Engineer: The site mixes oily side chains with polar groups that give up water when covered. How does a binder bury the first without stranding the second? Our target is the three component ABC system middle component from Photobacterium, possibly just one domain of it, and the binder is an 85-residue minibinder.

Target sequence: MKNEVKYKFPMSVIALNFVFQHTGKISLSKSILIYPFISNNELLNILSRKGNETPSLEKLIINSASCFSNFDERYKESLSMTINAIQYLYQMNYINIDNGYIYLLKEIKYTKDMGKKLDKINKASKNISNILNEPVEKLYLNLKVTI

Starting binder: GLEAIEKILSDNGDKYFLKALLLIAKKLGGKDKKEVEEIIKLAESGNEKEAKEKAKEKAEEIIKKLIKNPMEQQPPIEELVKFFQ

The predicted pose of the binder on its target:
Amino acid sequence: MKNEVKYKFPMSVIALNFVFQHTGKISLSKSILIYPFISNNELLNILSRKGNETPSLEKLIINSASCFSNFDERYKESLSMTINAIQYLYQMNYINIDNGYIYLLKEIKYTKDMGKKLDKINKASKNISNILNEPVEKLYLNLKVTI
Amino acid sequence: GLEAIEKILSDNGDKYFLKALLLIAKKLGGKDKKEVEEIIKLAESGNEKEAKEKAKEKAEEIIKKLIKNPMEQQPPIEELVKFFQ
């Protein structure tokens, strides 16, 4: 088995924390949208570009449509893992959860020995947080997440 | 489907998260799936208070199934970071 399966949960824990460092408080409904942005390598590359602010979510989808065509599938496939990662962060006192909102308590520091994937996730985390500033209803509509 | 449950949760700040937990319940199959289908039927028939209460109860049950025993020791963050070092 490739090491990708072995690393998904640890990666999701660290990635969530990196994004939370930029969001301030964030709703649980928005937090479960994060992993699908990082699980597609092309989308992650776009979001990690230095000096390039992410345009609106709508423009990003239009310009990178192939990265979003299976976003709903990636969301549904990662949902249980993401919830477990959020609970791990809560249990280990990296976040608090109050009235449906996540508050960051402790940062996981990026270090060079964490490898290329986490380097890109760290660089993309502000852009992802900016995307998540859109109203939650528009996020779910535009990302075509169906439930 | 879940659209009927979405309508009864529209005044709840966590509606997307609660719907996500019900989706997990449907994917688990068996009793969990049947209970979500019952909740959908309640919502579609206008039994909104009962549907809302049952949806919340099922969501809490699913959270408990996904979360390891709170007394069980979790690896510290340093162990998770080692996967990438």

Analyst: The starting design lays helix 2 along target L28, S29, I32 and L79, and helix 6 against target P10, Y88 and M114. All structures and binding effects here are computed estimates that would need confirming by experiment.

Engineer: What does L66M+L80K in the binder do to predicted affinity?

Analyst: It reduces it. In helix 4, M66 keeps leucine's contact with target I83 and adds target N84. In helix 6, L80 lies against target P10, V13 and Y88, whereas K80 retains only P10. A charged lysine plausibly suits that oily patch poorly, though the pair doesn't isolate it.

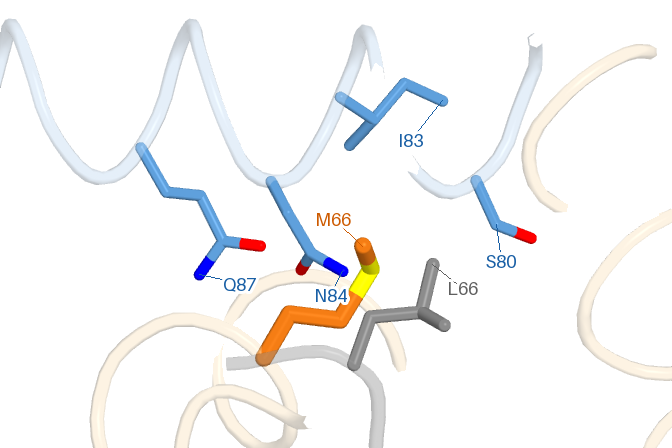
L66M beside target S80, I83, N84 and Q87, with the old side chain gray, the new one orange and target residues blue. In every panel, a dashed line is a polar contact in that particular model; only those that persist from model to model count as bonds in the text.

Engineer: Is predicted binding diminished in the L2M candidate?

Analyst: No, it is about the same. L2, in helix 1, rests on the target's last residue, I147, while methionine only grazes it. That contact seems to matter little, and the starting design remains the running best.

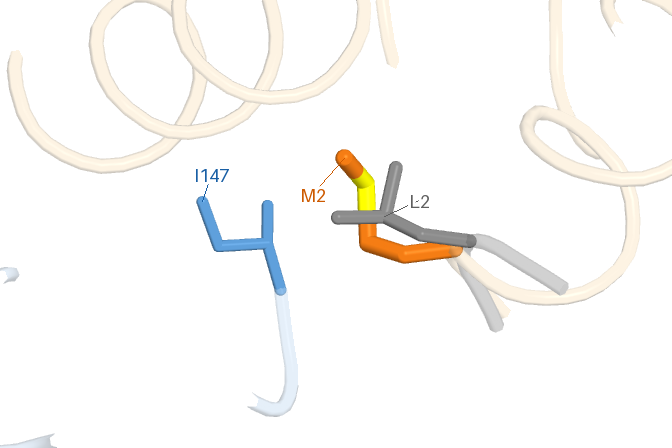
L2M beside target I147.

Engineer: Would L2K+F17S be expected to bind less well than the running best?

Analyst: Yes, less well, and the candidate has no reliable placement on the target. Binder F17, in helix 2, sits against target L28, I32 and I83, which a small polar serine could hardly cover. I suspect that loss, but the new charge at position 2 may contribute.

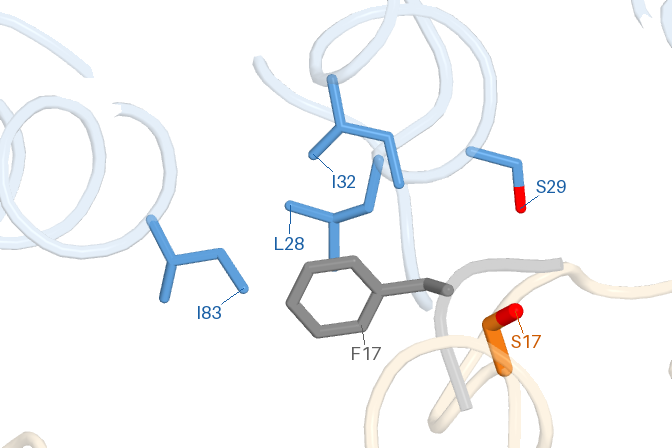
F17S laid onto the earlier design's pose, with target L28, S29, I32 and I83.

Engineer: Does L23A+P75D weaken the modelled interaction?

Analyst: Yes, the modelled interaction weakens and the pose becomes uncertain. Binder L23, in helix 2, leans on target K76, and the backbone of loop residue P75 hydrogen-bonds to target Y88. Alanine removes packing surface, while aspartate loosens the loop and adds charge. Either could be responsible.

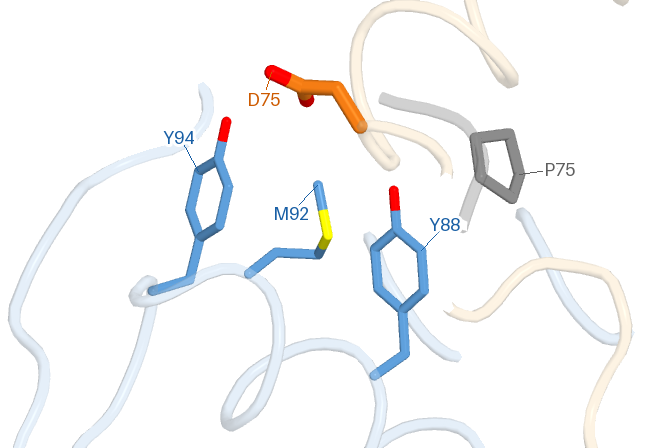
P75D laid onto the earlier design's pose, with target Y88, M92 and Y94.

Engineer: After P76V+F84Y, does predicted binding go down?

Analyst: Yes, it falls sharply, with no dependable pose. Binder P76 only brushes target Y88 and M92, but its ring may shape the loop into helix 6. In that helix, F84 fills a pocket of target Y7, P10, M11, I14, M114 and L118, where tyrosine would have to bury a hydroxyl.

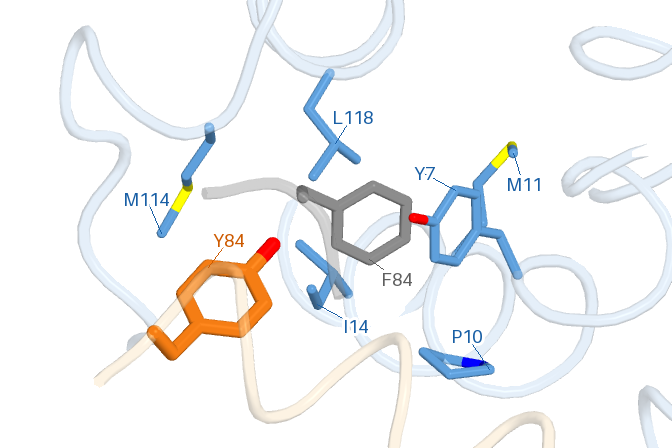
F84Y laid onto the earlier design's pose, with target Y7, P10, M11, I14, M114 and L118.

Engineer: What does L23T+F84Y do to predicted affinity?

Analyst: It lowers it. Binder Y84 keeps phenylalanine's pocket contacts and hydrogen-bonds to the backbone of target Y7 and M11. T23 loses leucine's contact with target K76 and only skims target L79 and I147. Tyrosine can therefore fit, but its new bonds don't rescue the pair, and I can't divide the blame.

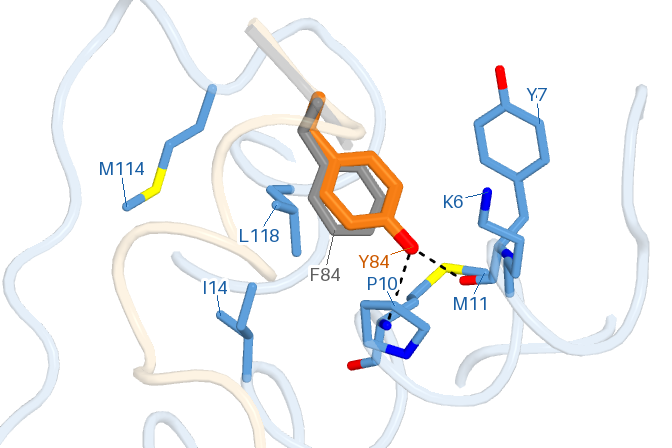
F84Y among target Y7, P10, M11, I14, M114 and L118.

Engineer: Is predicted binding diminished with F17Y+P75M?

Analyst: No, it is enhanced, and this becomes the running best. Binder Y17 keeps the ring against target L28, I32 and I83 and adds a hydrogen bond to target Q87, so the hydroxyl seems to find a partner beside the oily patch. M75 preserves the backbone bond to target Y88. Binder D14 also gains contact with target L28 and G100. Neither change can be credited alone.

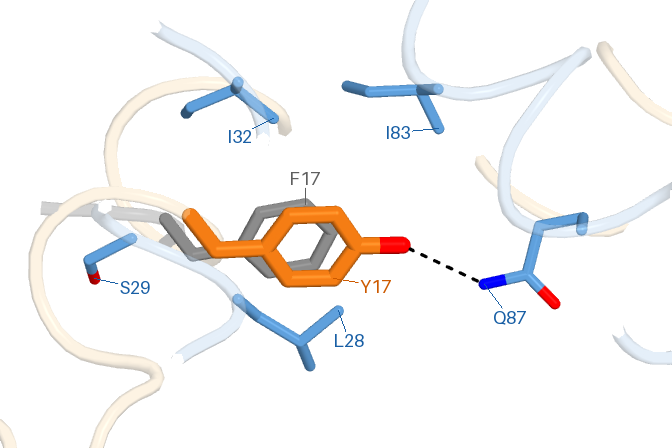
F17Y with target L28, S29, I32, I83 and Q87.

Engineer: Would adding Y16M be expected to make it bind less well?

Analyst: Yes, less well. Binder Y16, in helix 2, spreads across target S29, V136, E137, Y140 and I147. Methionine keeps the backbone bond to S29 but loses V136 and E137. A broad ring probably covers this surface better than a slim, flexible chain.

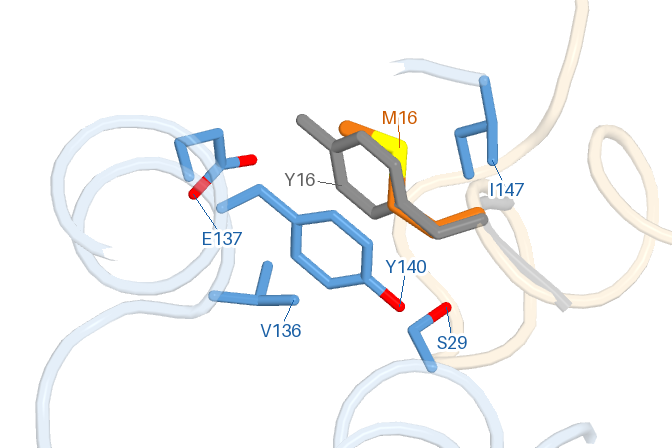
Y16M with target S29, V136, E137, Y140 and I147.

Engineer: Does Y16L+L80K weaken the modelled interaction?

Analyst: Yes, the predicted loss is large, and the binder finds no convincing position. Leucine lacks the reach of binder Y16, and lysine again puts charge by target P10, V13 and Y88. Both the helix 2 and helix 6 contacts may suffer at once.

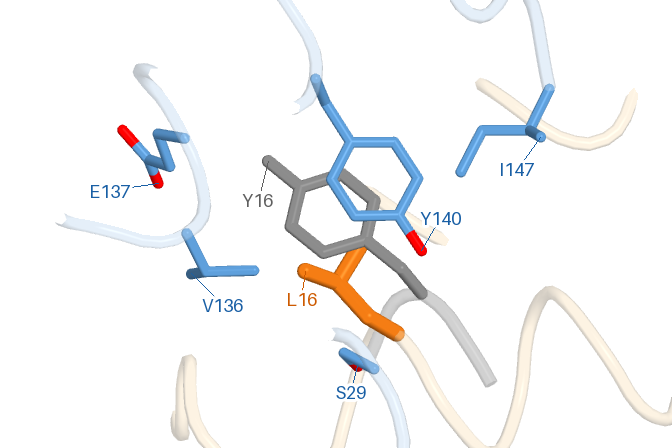
Y16L laid onto the earlier design's pose, with target S29, V136, E137, Y140 and I147.

Engineer: With K27Y, does predicted binding go down?

Analyst: Yes, steeply. Binder K27, in helix 2, hardly reaches target K76, and tyrosine makes no lasting contact with the target. The contacts don't explain so large a drop.

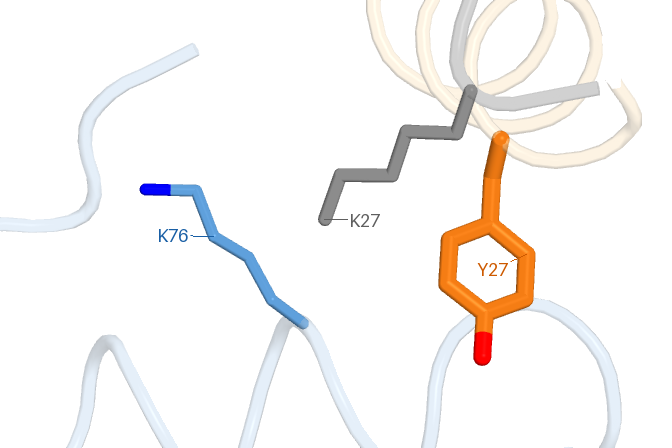
K27Y near target K76.

Engineer: What does G13V+I67M do to predicted affinity?

Analyst: It raises it, and both changes join the running best. In the loop before helix 2, binder V13 gives up glycine's backbone-to-backbone bonds with target L28 and S29, though its backbone still bonds to S29. Its side chain now meets target G100 and Y101. In helix 4, M67 keeps target Q87 and extends to Q91. Added packing at either position could explain the gain.

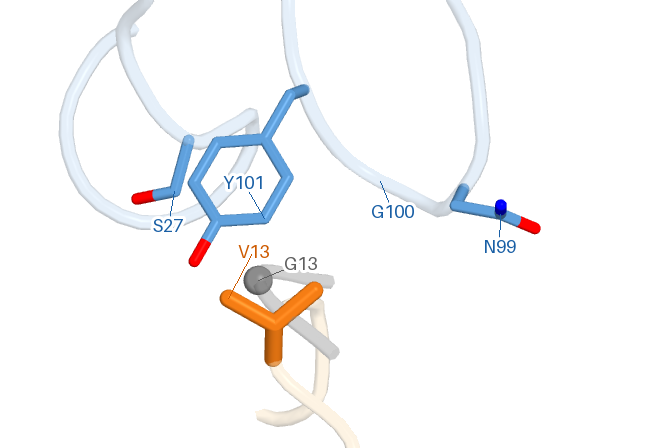
G13V with target S27, N99, G100 and Y101.

Engineer: Is predicted binding diminished by F84E?

Analyst: Yes, severely, and no trustworthy pose remains. This single change replaces the binder's ring in the pocket around target M11, I14, M114 and L118 with a carboxylate. The likely cost is lost packing plus a charge that is expensive to take out of water.

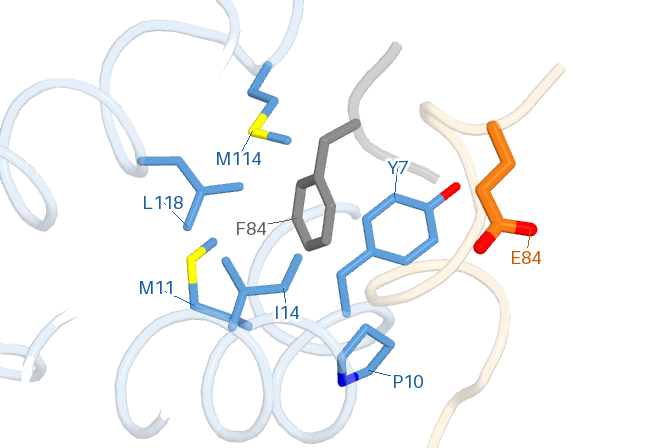
F84E laid onto the earlier design's pose, with target Y7, P10, M11, I14, M114 and L118.

Engineer: Would the E72Y candidate be expected to bind less well than the running best?

Analyst: Yes, much less well. Binder E72, in helix 5, lies against target F9 and P10, and tyrosine keeps only F9. Elsewhere, binder K15 loses its salt bridge to target E137, and binder Y17 its bond to target Q87. The bulkier ring may disturb how the whole binder sits.

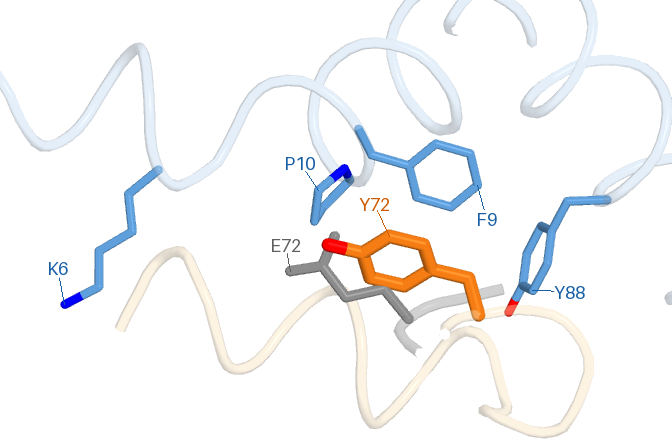
E72Y with target K6, F9, P10 and Y88.

Engineer: Does I24F+F84V weaken the modelled interaction?

Analyst: Yes, the modelled interaction is far weaker. In helix 2, I24 rests on target L79 and S80, but phenylalanine holds no stable contact. Binder V84 stays in the pocket yet no longer reaches target Y7 or I14. One side chain may be too bulky and the other too short, with their shares unresolved.

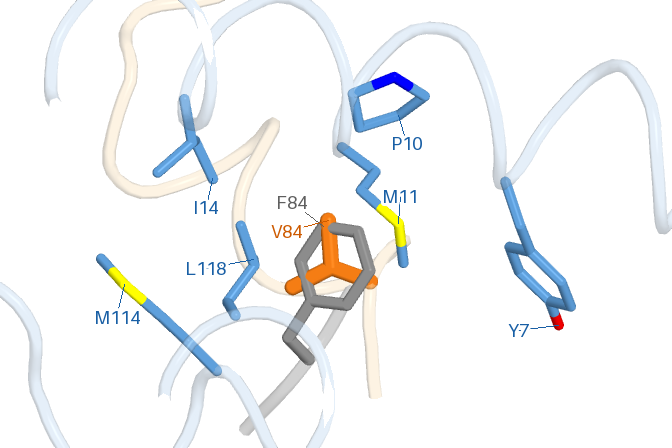
F84V among target Y7, P10, M11, I14, M114 and L118.

Engineer: After K15N+L66T, is predicted binding lower?

Analyst: Yes, far lower, and the binder shifts on the target. In helix 2, K15 offers a backbone bond to target S29 and a salt bridge to target E137, and neutral asparagine keeps neither. Binder T66 leaves target I83 and just grazes Q91. Losing the charge pair, the oily contact or both may let the binder slide.

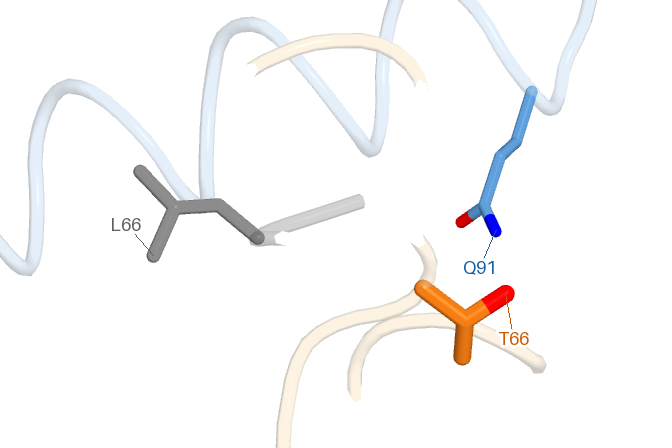
L66T near target Q91, with the old binder laid onto the new pose.

Engineer: What does P76I+F83M do to predicted affinity?

Analyst: It reduces it greatly, leaving the pose in doubt. Binder F83, in helix 6, lies on target Y7 and P10, which should suit a flat ring. This is also another poor candidate lacking binder P76, which hints at a role in loop shape, but that proline is never changed alone.

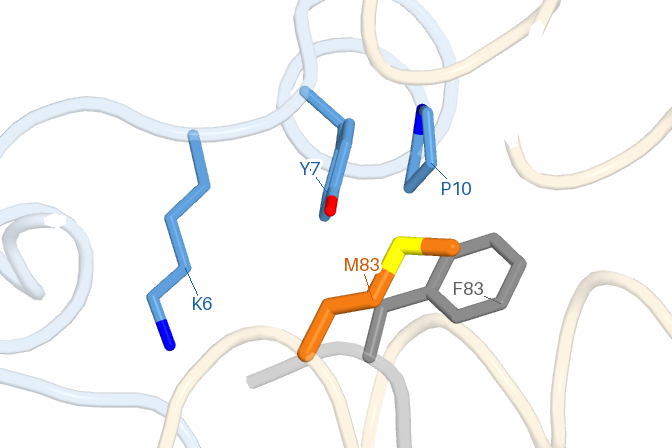
F83M with target K6, Y7 and P10.

Engineer: Is predicted binding diminished in the L23F candidate?

Analyst: No, it is enhanced, so L23F enters the running best. Binder F23 keeps leucine's contacts with target K76 and I147 and adds target L79, while binder Y16 regains target E137. The larger ring seems to fill spare room. That fits the poorer candidates carrying alanine or threonine here, although those have second changes.

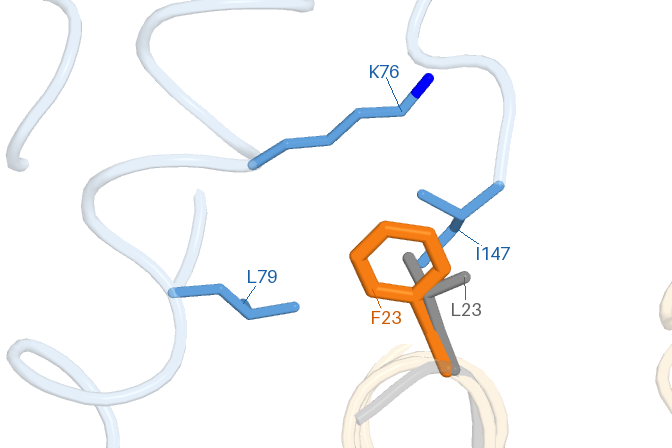
L23F with target K76, L79 and I147.

Engineer: Would I77A be expected to bind less well than that?

Analyst: Yes, far less well. Binder I77, at the start of helix 6, nestles against target Y88, Y94 and I108, with a backbone bond to Y88. Alanine keeps none of this, and binder L80 loses target V13. The branched side chain probably holds the backbone where it can bond.

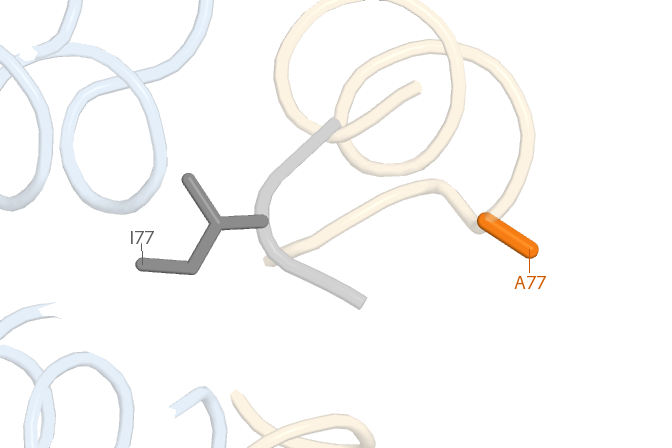
I77A with the old binder laid onto the new pose and no target residue close enough to draw.

Engineer: Which design is best overall?

Analyst: The one carrying G13V+F17Y+L23F+I67M+P75M. It is predicted to bind far better than the start, with a confidently modelled interface.

Final binder: GLEAIEKILSDNVDKYYLKALLFIAKKLGGKDKKEVEEIIKLAESGNEKEAKEKAKEKAEEIIKKLMKNPMEQQMPIEELVKFFQ

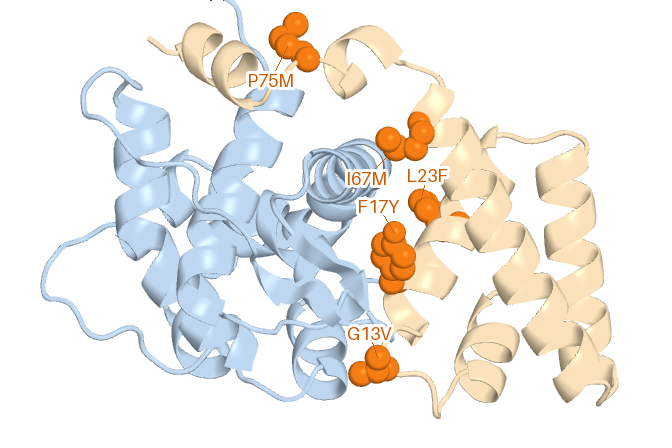
The final complex, with the target pale blue, the binder pale orange and the side chains that differ from the start as orange spheres.

Engineer: So what does this target want from a binder?

Analyst: The predictions favor well-fitted hydrophobic side chains on helices 2 and 6. Single changes make the clearest case: binder F84 in the pocket around target M11 and I14, binder I77 against target Y88 and Y94, binder Y16 across target V136 and Y140, and binder F23 by target K76 and L79.

Paired changes give softer support for an aromatic at binder position 17, leucine at 80, valine at 13, methionine at 67 and 75, and keeping P76 and F83. Binder K15 supplies a salt bridge to target E137, and backbone bonds to target S29 and Y88 persist. The bond from binder Y17 to target Q87 is absent from the final model, so it may be dispensable.

The predictions disfavor charge at binder position 84 and probably 80, and shrinking the side chains at 16 and 77. They also disfavor tyrosine at 27 and 72, and possibly phenylalanine at 24. Extra bulk seems to pay only where the target has room and a nonpolar surface to meet it.